Designing a nanobody against a bacterial cupin

The surface this nanobody covers is made mostly of loops: a stretch rich in histidine and alanine, and beside it a small nonpolar patch of glycine, valine and proline. It belongs to a bacterial cupin type-2 domain-containing protein.

Target sequence: MSSKEHPSVIRPADHAEWRPDKMGKSTLYESPRLLVGLNAFEPGQAHALHAHADLDKVYQVVDGSGTFLLAGRELPMQAGDLLVAPAGVPHGVRNTGAGRLLVLAILAPAP

Starting nanobody: QVQLVESGGGLVQAGGSLRLSCAASGRTDSIFMMGWFRQAPGKEREIVGAIIWKNGETYYADSVRGRVTISRDYAQNTVYLQMNSLKPEDTAVYYCAAVDEGVEVVIESANDYYYWGQGTQVTVSS

Modelled complex:
């Protein structure tokens, strides 16, 4: 579903794309100034430590729990928690829990 | 547009130290991140560590954590890899790599780095 010209109410869980072989990734909204997406993690799945040169990223845990990865340290996250990864700061996510983890990702500007 | 030249490799006894250098030239203003990779015979190229050029933040692979330090010299566009407490399993060709921009750069992924040096051999004798 893509309606870039008309606002709509989105329930993130309805748009999660779960994959058996790797983290699922779906886009809820995209413009030059903003990307809103979902990262869906089965137990043990991860988004490896990475960085963006010229954008900030916001993560918010929609459902489940997991671990936010930083260079040299890890931080636990649970539903409702929010974390900002500014430009140039390495970050990643690992589903260290027993259930599914759904994370909202907001990138500004869009990549 | 960016050229990388490694130096400082050689033969060293186990327990010893070695400092590798990587000099960048060309259009270095746009470098976002530089990394050190190594490749032992019969193995795939693997990350040793990386540095975010503008803010100096470093990453180290678990296999070398606590034994290596990456630093930079802005004036000379040079990155250093100081290796201590070297072991025979550290024997490899060490490569400097860089990327000037990218939507997402996975720090451990060699495929995300665009520029590569020729490599410098490090041999650690037992």
């Amino acid at each position: 579903m893509s309606s870039k010209e008309h606002p709509s109410v989105i329930r993130p869980a309805d748009h999660a794309e779960w994959r058996p072989d790797k983290m699922g990734k779906s886009t809820l909204y995209e413009s030059p100034r903003l990307l809103v997406g979902l990262n869906a993690f089965e137990p043990g799945q991860a988004h490896a430590l990475h960085a963006h040169a010229d954008l900030d990223k916001v993560y918010q845990v929609v459902d489940g729990s997991g671990t936010f990865l930083l260079a040299g340290r890890e931080l636990p996250m649970q539903a409702g928690d929010l974390l900002v990864a500014p430009a140039g700061v390495p970050h990643g996510v690992r589903n260290t829990g027993a259930g599914r983890l759904l994370v909202l990702a907001i990138l500004a500007p869009a990549p | 547009q960016v050229q990388l030249v490694e130096s400082g490799g050689g033969l060293v006894q186990a327990g010893g130290s070695l400092r590798l250098s990587c000099a960048a030239s060309g259009r270095t203003d746009s470098i976002f991140m530089m990394g050190w990779f190594r490749q032992a015979p019969g193995k795939e190229r693997e990350i040793v560590g990386a540095i975010i050029w503008k803010n100096g933040e470093t990453y180290y692979a678990d296999s070398v954590r606590g034994r290596v330090t990456i630093s930079r010299d802005y004036a000379q566009n040079t990155v250093y890899l100081q290796m201590n407490s070297l072991k025979p399993e550290d024997t490899a060709v060490y490569y400097c790599a860089a990327v000037d921009e990218g939507v997402e750069v996975v720090i451990e992924s060699a495929n995300d780095y665009y520029y590569w040096g020729q490599g410098t051999q490090v041999t650690v004798s037992s």

All structures and binding changes described here are computed, and none has been checked by experiment. Residues are numbered sequentially along each chain, without an antibody numbering scheme, and edits are always to the binder.

Initially, the binder's CDR1 loop rests against target A51, H52, A53 and G88, and CDR2 covers target L49 and P90. CDR3 runs along the histidine-rich stretch, making backbone hydrogen bonds. This design is the first running best.

1. V103G edits a CDR3 valine that lies against target P111 and makes a backbone hydrogen bond to H52. The variant is predicted to bind more tightly and becomes the running best. Glycine only grazes target A51, H52 and A53, so the contacts do not explain the gain; a smaller residue may let the loop settle more comfortably.

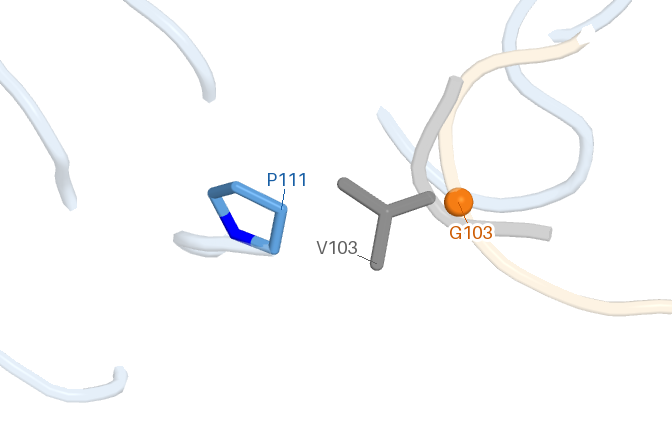
V103G beside target P111, with the old side chain gray, the new residue orange and the target's residues blue. Dashes in these pictures mark polar contacts in a single prediction; only those that persist from model to model count as bonds in the text.

2. Y59H replaces a CDR2 tyrosine resting on target L49. Predicted binding is about the same, and the edit is set aside. Histidine still meets L49, and binder I107 gains contact with target H50. Either ring seems able to cover the leucine.

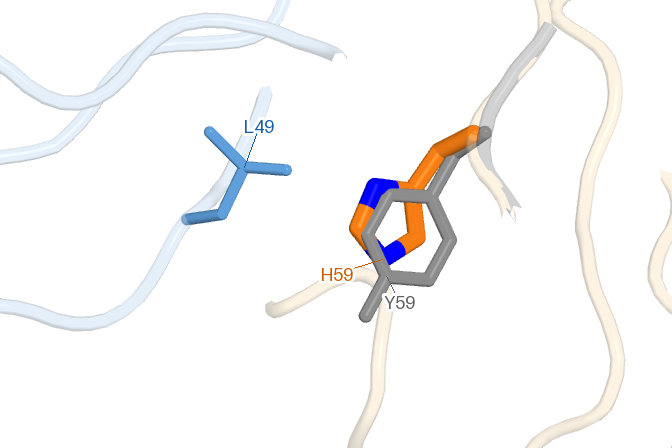
Y59H beside target L49.

3. E57I+E101P changes two glutamates: E57 in CDR2 lies against target P90, and E101 in CDR3 sits near the similarly charged target D54. The pair is predicted to bind much more tightly, and both edits are kept. I57 covers target V89 and P90, while P101 meets target A53. A better nonpolar match and relief of charge repulsion are both plausible, but this variant cannot separate them.

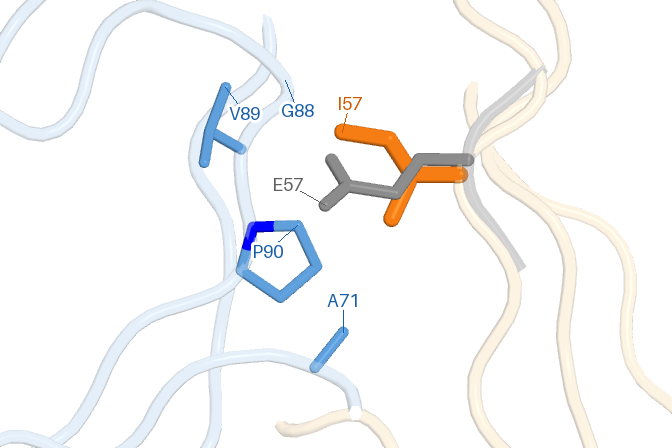
E57I with target A71, G88, V89 and P90.

4. M33I+Y59H combines an edit at CDR1's M33, which has no stable target contact, with another replacement of the tyrosine on target L49. Predicted to bind more tightly, this becomes the running best. I33 also lacks stable contact, H59 stays on L49, and binder I107 again reaches target H50. Since Y59H alone was neutral earlier, I33 may help indirectly, perhaps by supporting neighboring F32, though it is never tested alone.

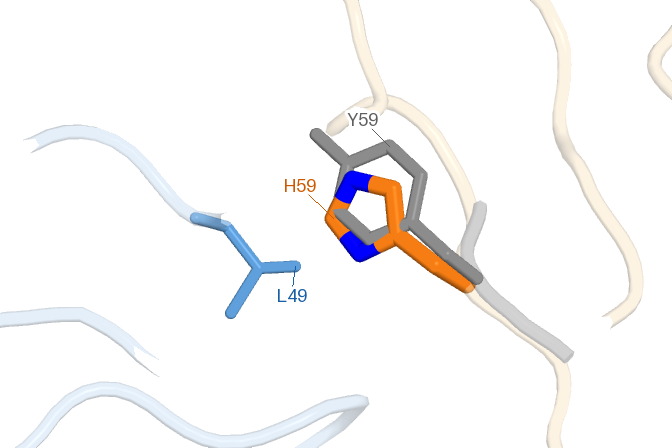
Y59H with target L49.

5. G103S+V105I alters the glycine that skims target A51 and H52, and the CDR3 valine whose backbone pairs with that of target A51. Predicted binding is essentially unchanged, so the running best stands. S103 makes a backbone hydrogen bond to target H52, and I105 keeps the A51 bond. Serine may be small enough to fit, and isoleucine preserves valine's branched shape.

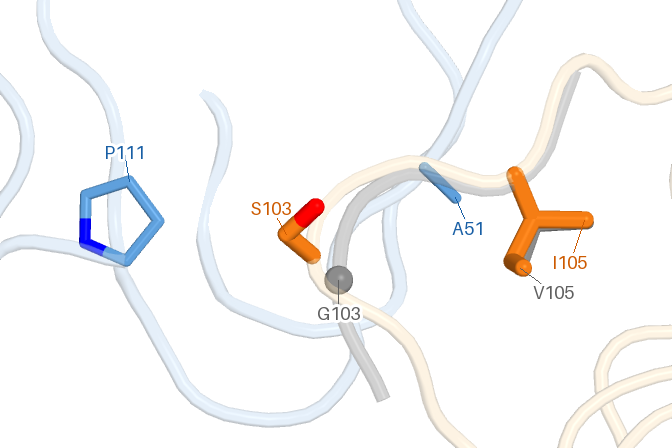
G103S+V105I with target A51 and P111.

6. F32Y+V105F changes the CDR1 phenylalanine nestled against target A51, H52, A53 and G88, along with the valine bonded to A51. The variant is predicted to bind much more weakly and is dropped. It has no reliable modeled placement from which to read contacts. The added hydroxyl at 32 or the bulky ring at 105 could crowd the interface.

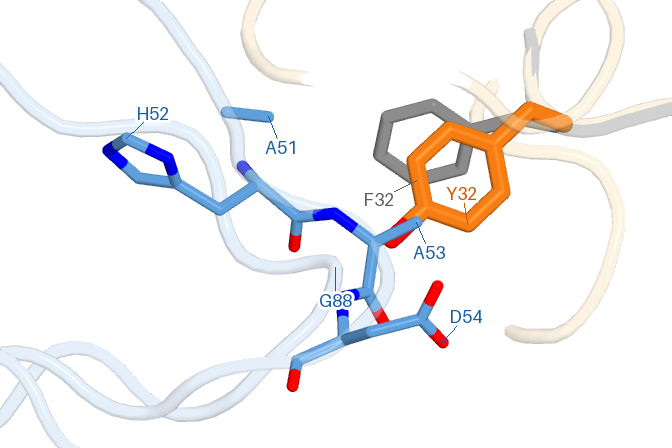
F32Y overlaid on the running best's pose, with target A51, H52, A53, D54 and G88.

7. F32V+I57K replaces the same phenylalanine and the isoleucine covering target V89 and P90. This pair is predicted to bind far more weakly and is not kept. Its position on the target is uncertain. Valine may leave the ring's space underfilled, and lysine would bring charge to a nonpolar patch; either could be costly.

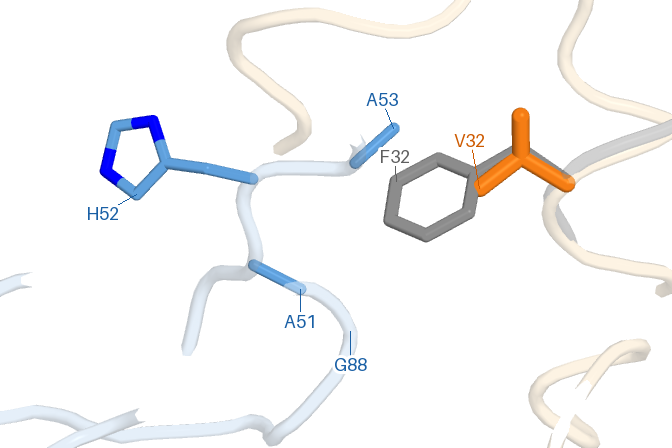
F32V overlaid on the running best's pose, with target A51, H52, A53 and G88.

8. I52N+N55G edits CDR2, where I52 lies against target G88 and P90 and N55 hydrogen-bonds to the G88 backbone. The prediction is that it binds much more weakly, leaving the running best in place. The binder sits differently, with N52 bonding to the backbone of target P111 and G55 making no lasting contact. Losing nonpolar contact and a hydrogen bond together may release CDR2 from its patch.

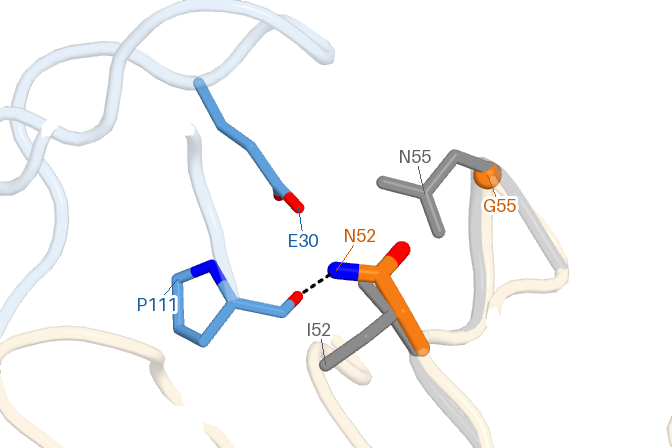
I52N+N55G with target E30 and P111, the earlier binder overlaid on the variant's pose.

9. I52M+T58K changes that isoleucine on target G88 and P90, plus a CDR2 threonine that just brushes target A71. Predicted binding holds level, and neither edit is kept. M52 retains contact with P90, and K58 remains at the fringe near A71. Another nonpolar side chain appears acceptable at 52.

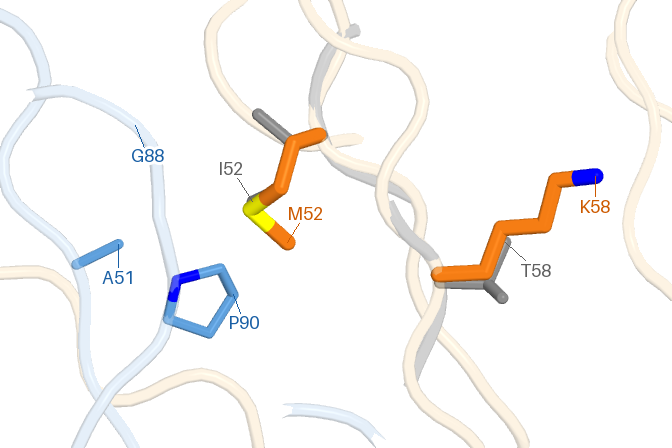
I52M+T58K with target A51, G88 and P90.

10. N55E replaces the asparagine bonded to the backbone of target G88. The variant is predicted to bind about as tightly as the running best, which stays. Glutamate loses the bond and only skims target A87 and G88. That bond therefore seems dispensable, pointing to I52N as the likelier problem in variant 8, although glycine at 55 could carry its own cost.

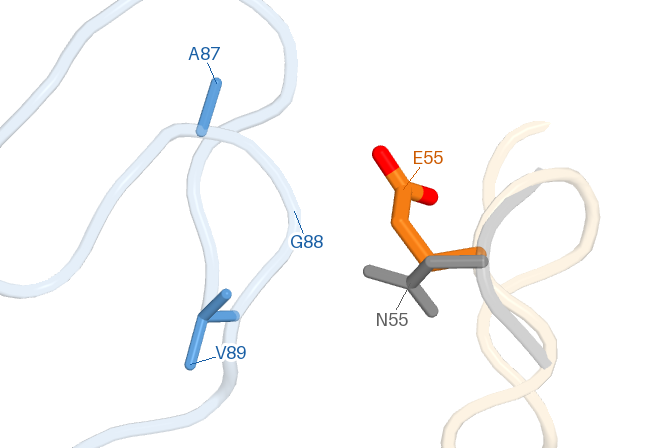
N55E with target A87, G88 and V89.

11. F32Y+P101A alters the phenylalanine against target A51, H52, A53 and G88, and the proline against A53. Predicted to bind much more weakly, the pair is discarded. No dependable binding arrangement emerges. F32Y is shared with variant 6, which casts suspicion on the hydroxyl, but losing proline's rigidity may also matter.

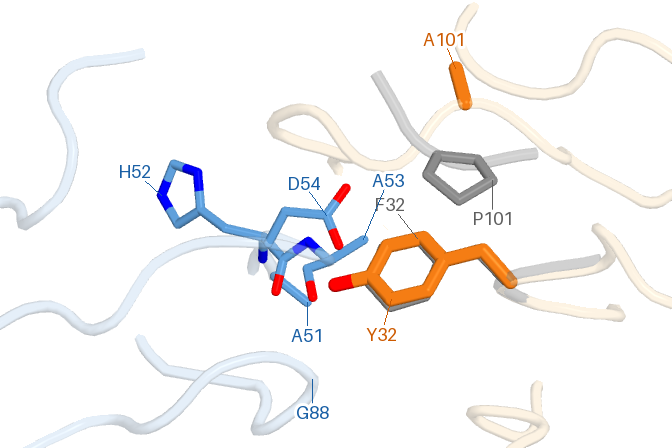
F32Y+P101A overlaid on the running best's pose, with target A51, H52, A53, D54 and G88.

12. F32M+I52M replaces two residues that both touch target G88, with F32 also on A51 through A53 and I52 on P90. The variant is predicted to bind far more weakly and is set aside. Both methionines lose G88 while keeping the other contacts. Because I52M was tolerated in variant 9, loss of the flat ring at 32 is the likelier cause, though the edits may compound each other.

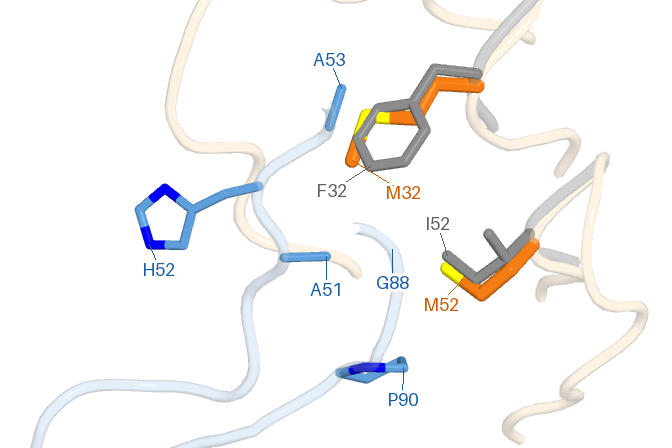
F32M+I52M with target A51, H52, A53, G88 and P90.

13. V105L+V106Y edits adjacent CDR3 valines, the first backbone-bonded to target A51 and the second lightly touching A48, L49 and H50. It is predicted to bind more weakly, so the valines stay. L105 keeps its bond, Y106 hydrogen-bonds to target H47 and lies against H47, A48 and H50, and binder E104 gains a salt bridge to target K25. These added contacts do not explain the loss; the larger side chains may strain the loop.

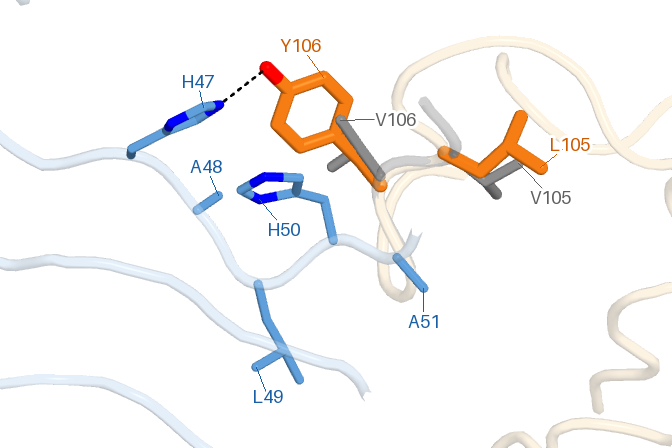
V105L+V106Y with target H47, A48, L49, H50 and A51.

14. D100L replaces a CDR3 aspartate that has no consistent contact with the target. There is no appreciable change in predicted binding, and the edit is not kept. Leucine makes no consistent contact either, which probably explains why such different chemistry matters so little.

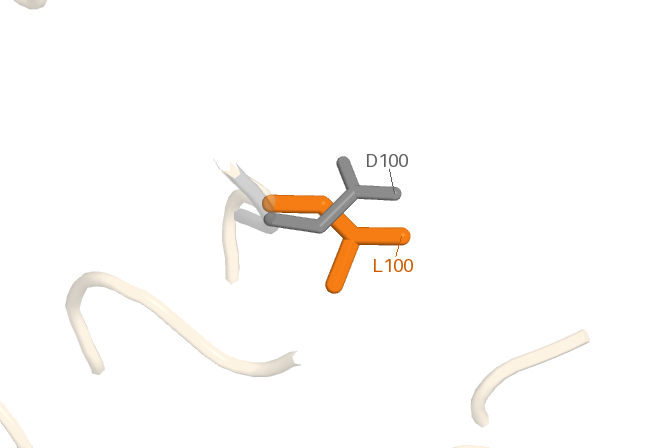
D100L, with no target residue near enough to draw.

15. E104D+I107S changes two CDR3 residues. E104 hydrogen-bonds to target H47 and lies against H50 and H52, while I107 pairs backbones with target L49 and covers L49, H50 and P90. The variant is predicted to bind much more weakly and is dropped. It cannot be placed on the target with confidence. Aspartate may be too short to reach H47, and serine offers little nonpolar surface, but their separate effects are unknown.

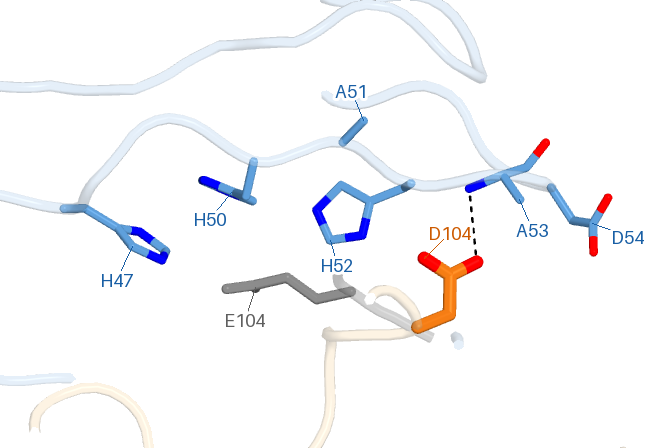
E104D with target H47, H50, A51, H52, A53 and D54.

16. I57E returns the isoleucine on target V89 and P90 to the original glutamate. With this single edit, the binder is predicted to bind much more weakly, so isoleucine stays. E57 makes only glancing contact with target G88, V89 and P90, probably because a carboxylate is costly to bury against nonpolar groups. This supports a real contribution from E57I in variant 3, while leaving the share of E101P unresolved.

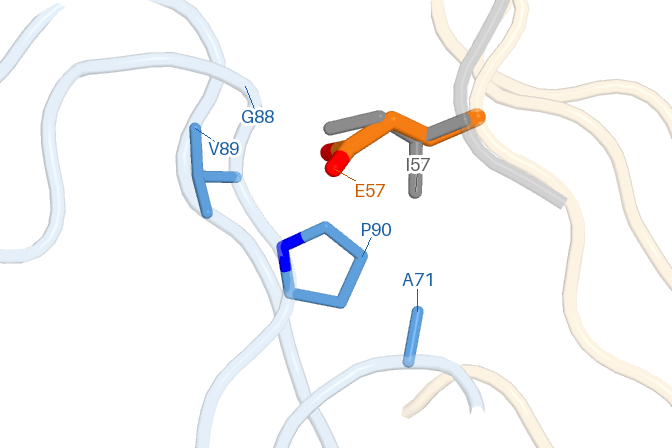
I57E with target A71, G88, V89 and P90.

The best design overall is variant 4, carrying M33I+E57I+Y59H+E101P+V103G. It is predicted to bind much more tightly than the starting nanobody, and its interface is modeled with confidence.

Final sequence: QVQLVESGGGLVQAGGSLRLSCAASGRTDSIFIMGWFRQAPGKEREIVGAIIWKNGITHYADSVRGRVTISRDYAQNTVYLQMNSLKPEDTAVYYCAAVDPGGEVVIESANDYYYWGQGTQVTVSS

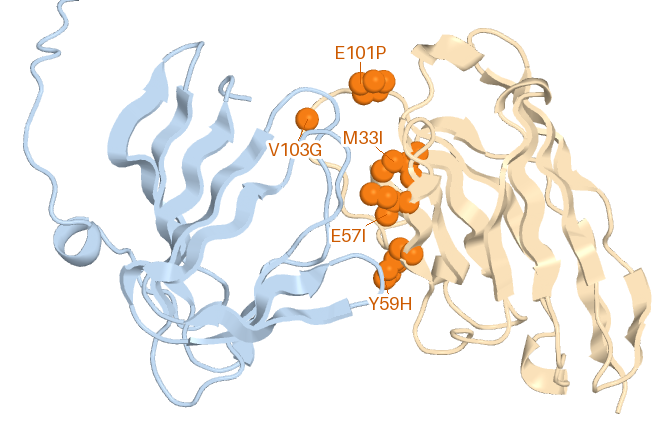
The whole final complex, with the target pale blue, the binder pale orange and side chains that differ from the start as orange spheres.

For this target, the predictions favor nonpolar cover over G88, V89 and P90. The clearest evidence is for isoleucine at binder position 57, with isoleucine or possibly methionine at 52. They also favor phenylalanine at 32, against target A51 through A53 and G88: every variant replacing it fares far worse, though each carries a second edit.

Along the histidine-rich stretch, the favored CDR3 keeps E104 reaching target H47, and V105 and I107 pairing with the backbone of target A51 and L49. It has a small residue at 103 and an uncharged proline at 101. Elsewhere in the binder, either tyrosine or histidine at 59 covers target L49, and the combination of H59 with I33 is favored. Positions 55, 58 and 100 appear more forgiving.

The predictions argue against charge at binder position 57 and, less directly, against small polar residues at 52 or 107, a shorter side chain at 104, and aromatic bulk at 105 or 106, even where it adds contacts.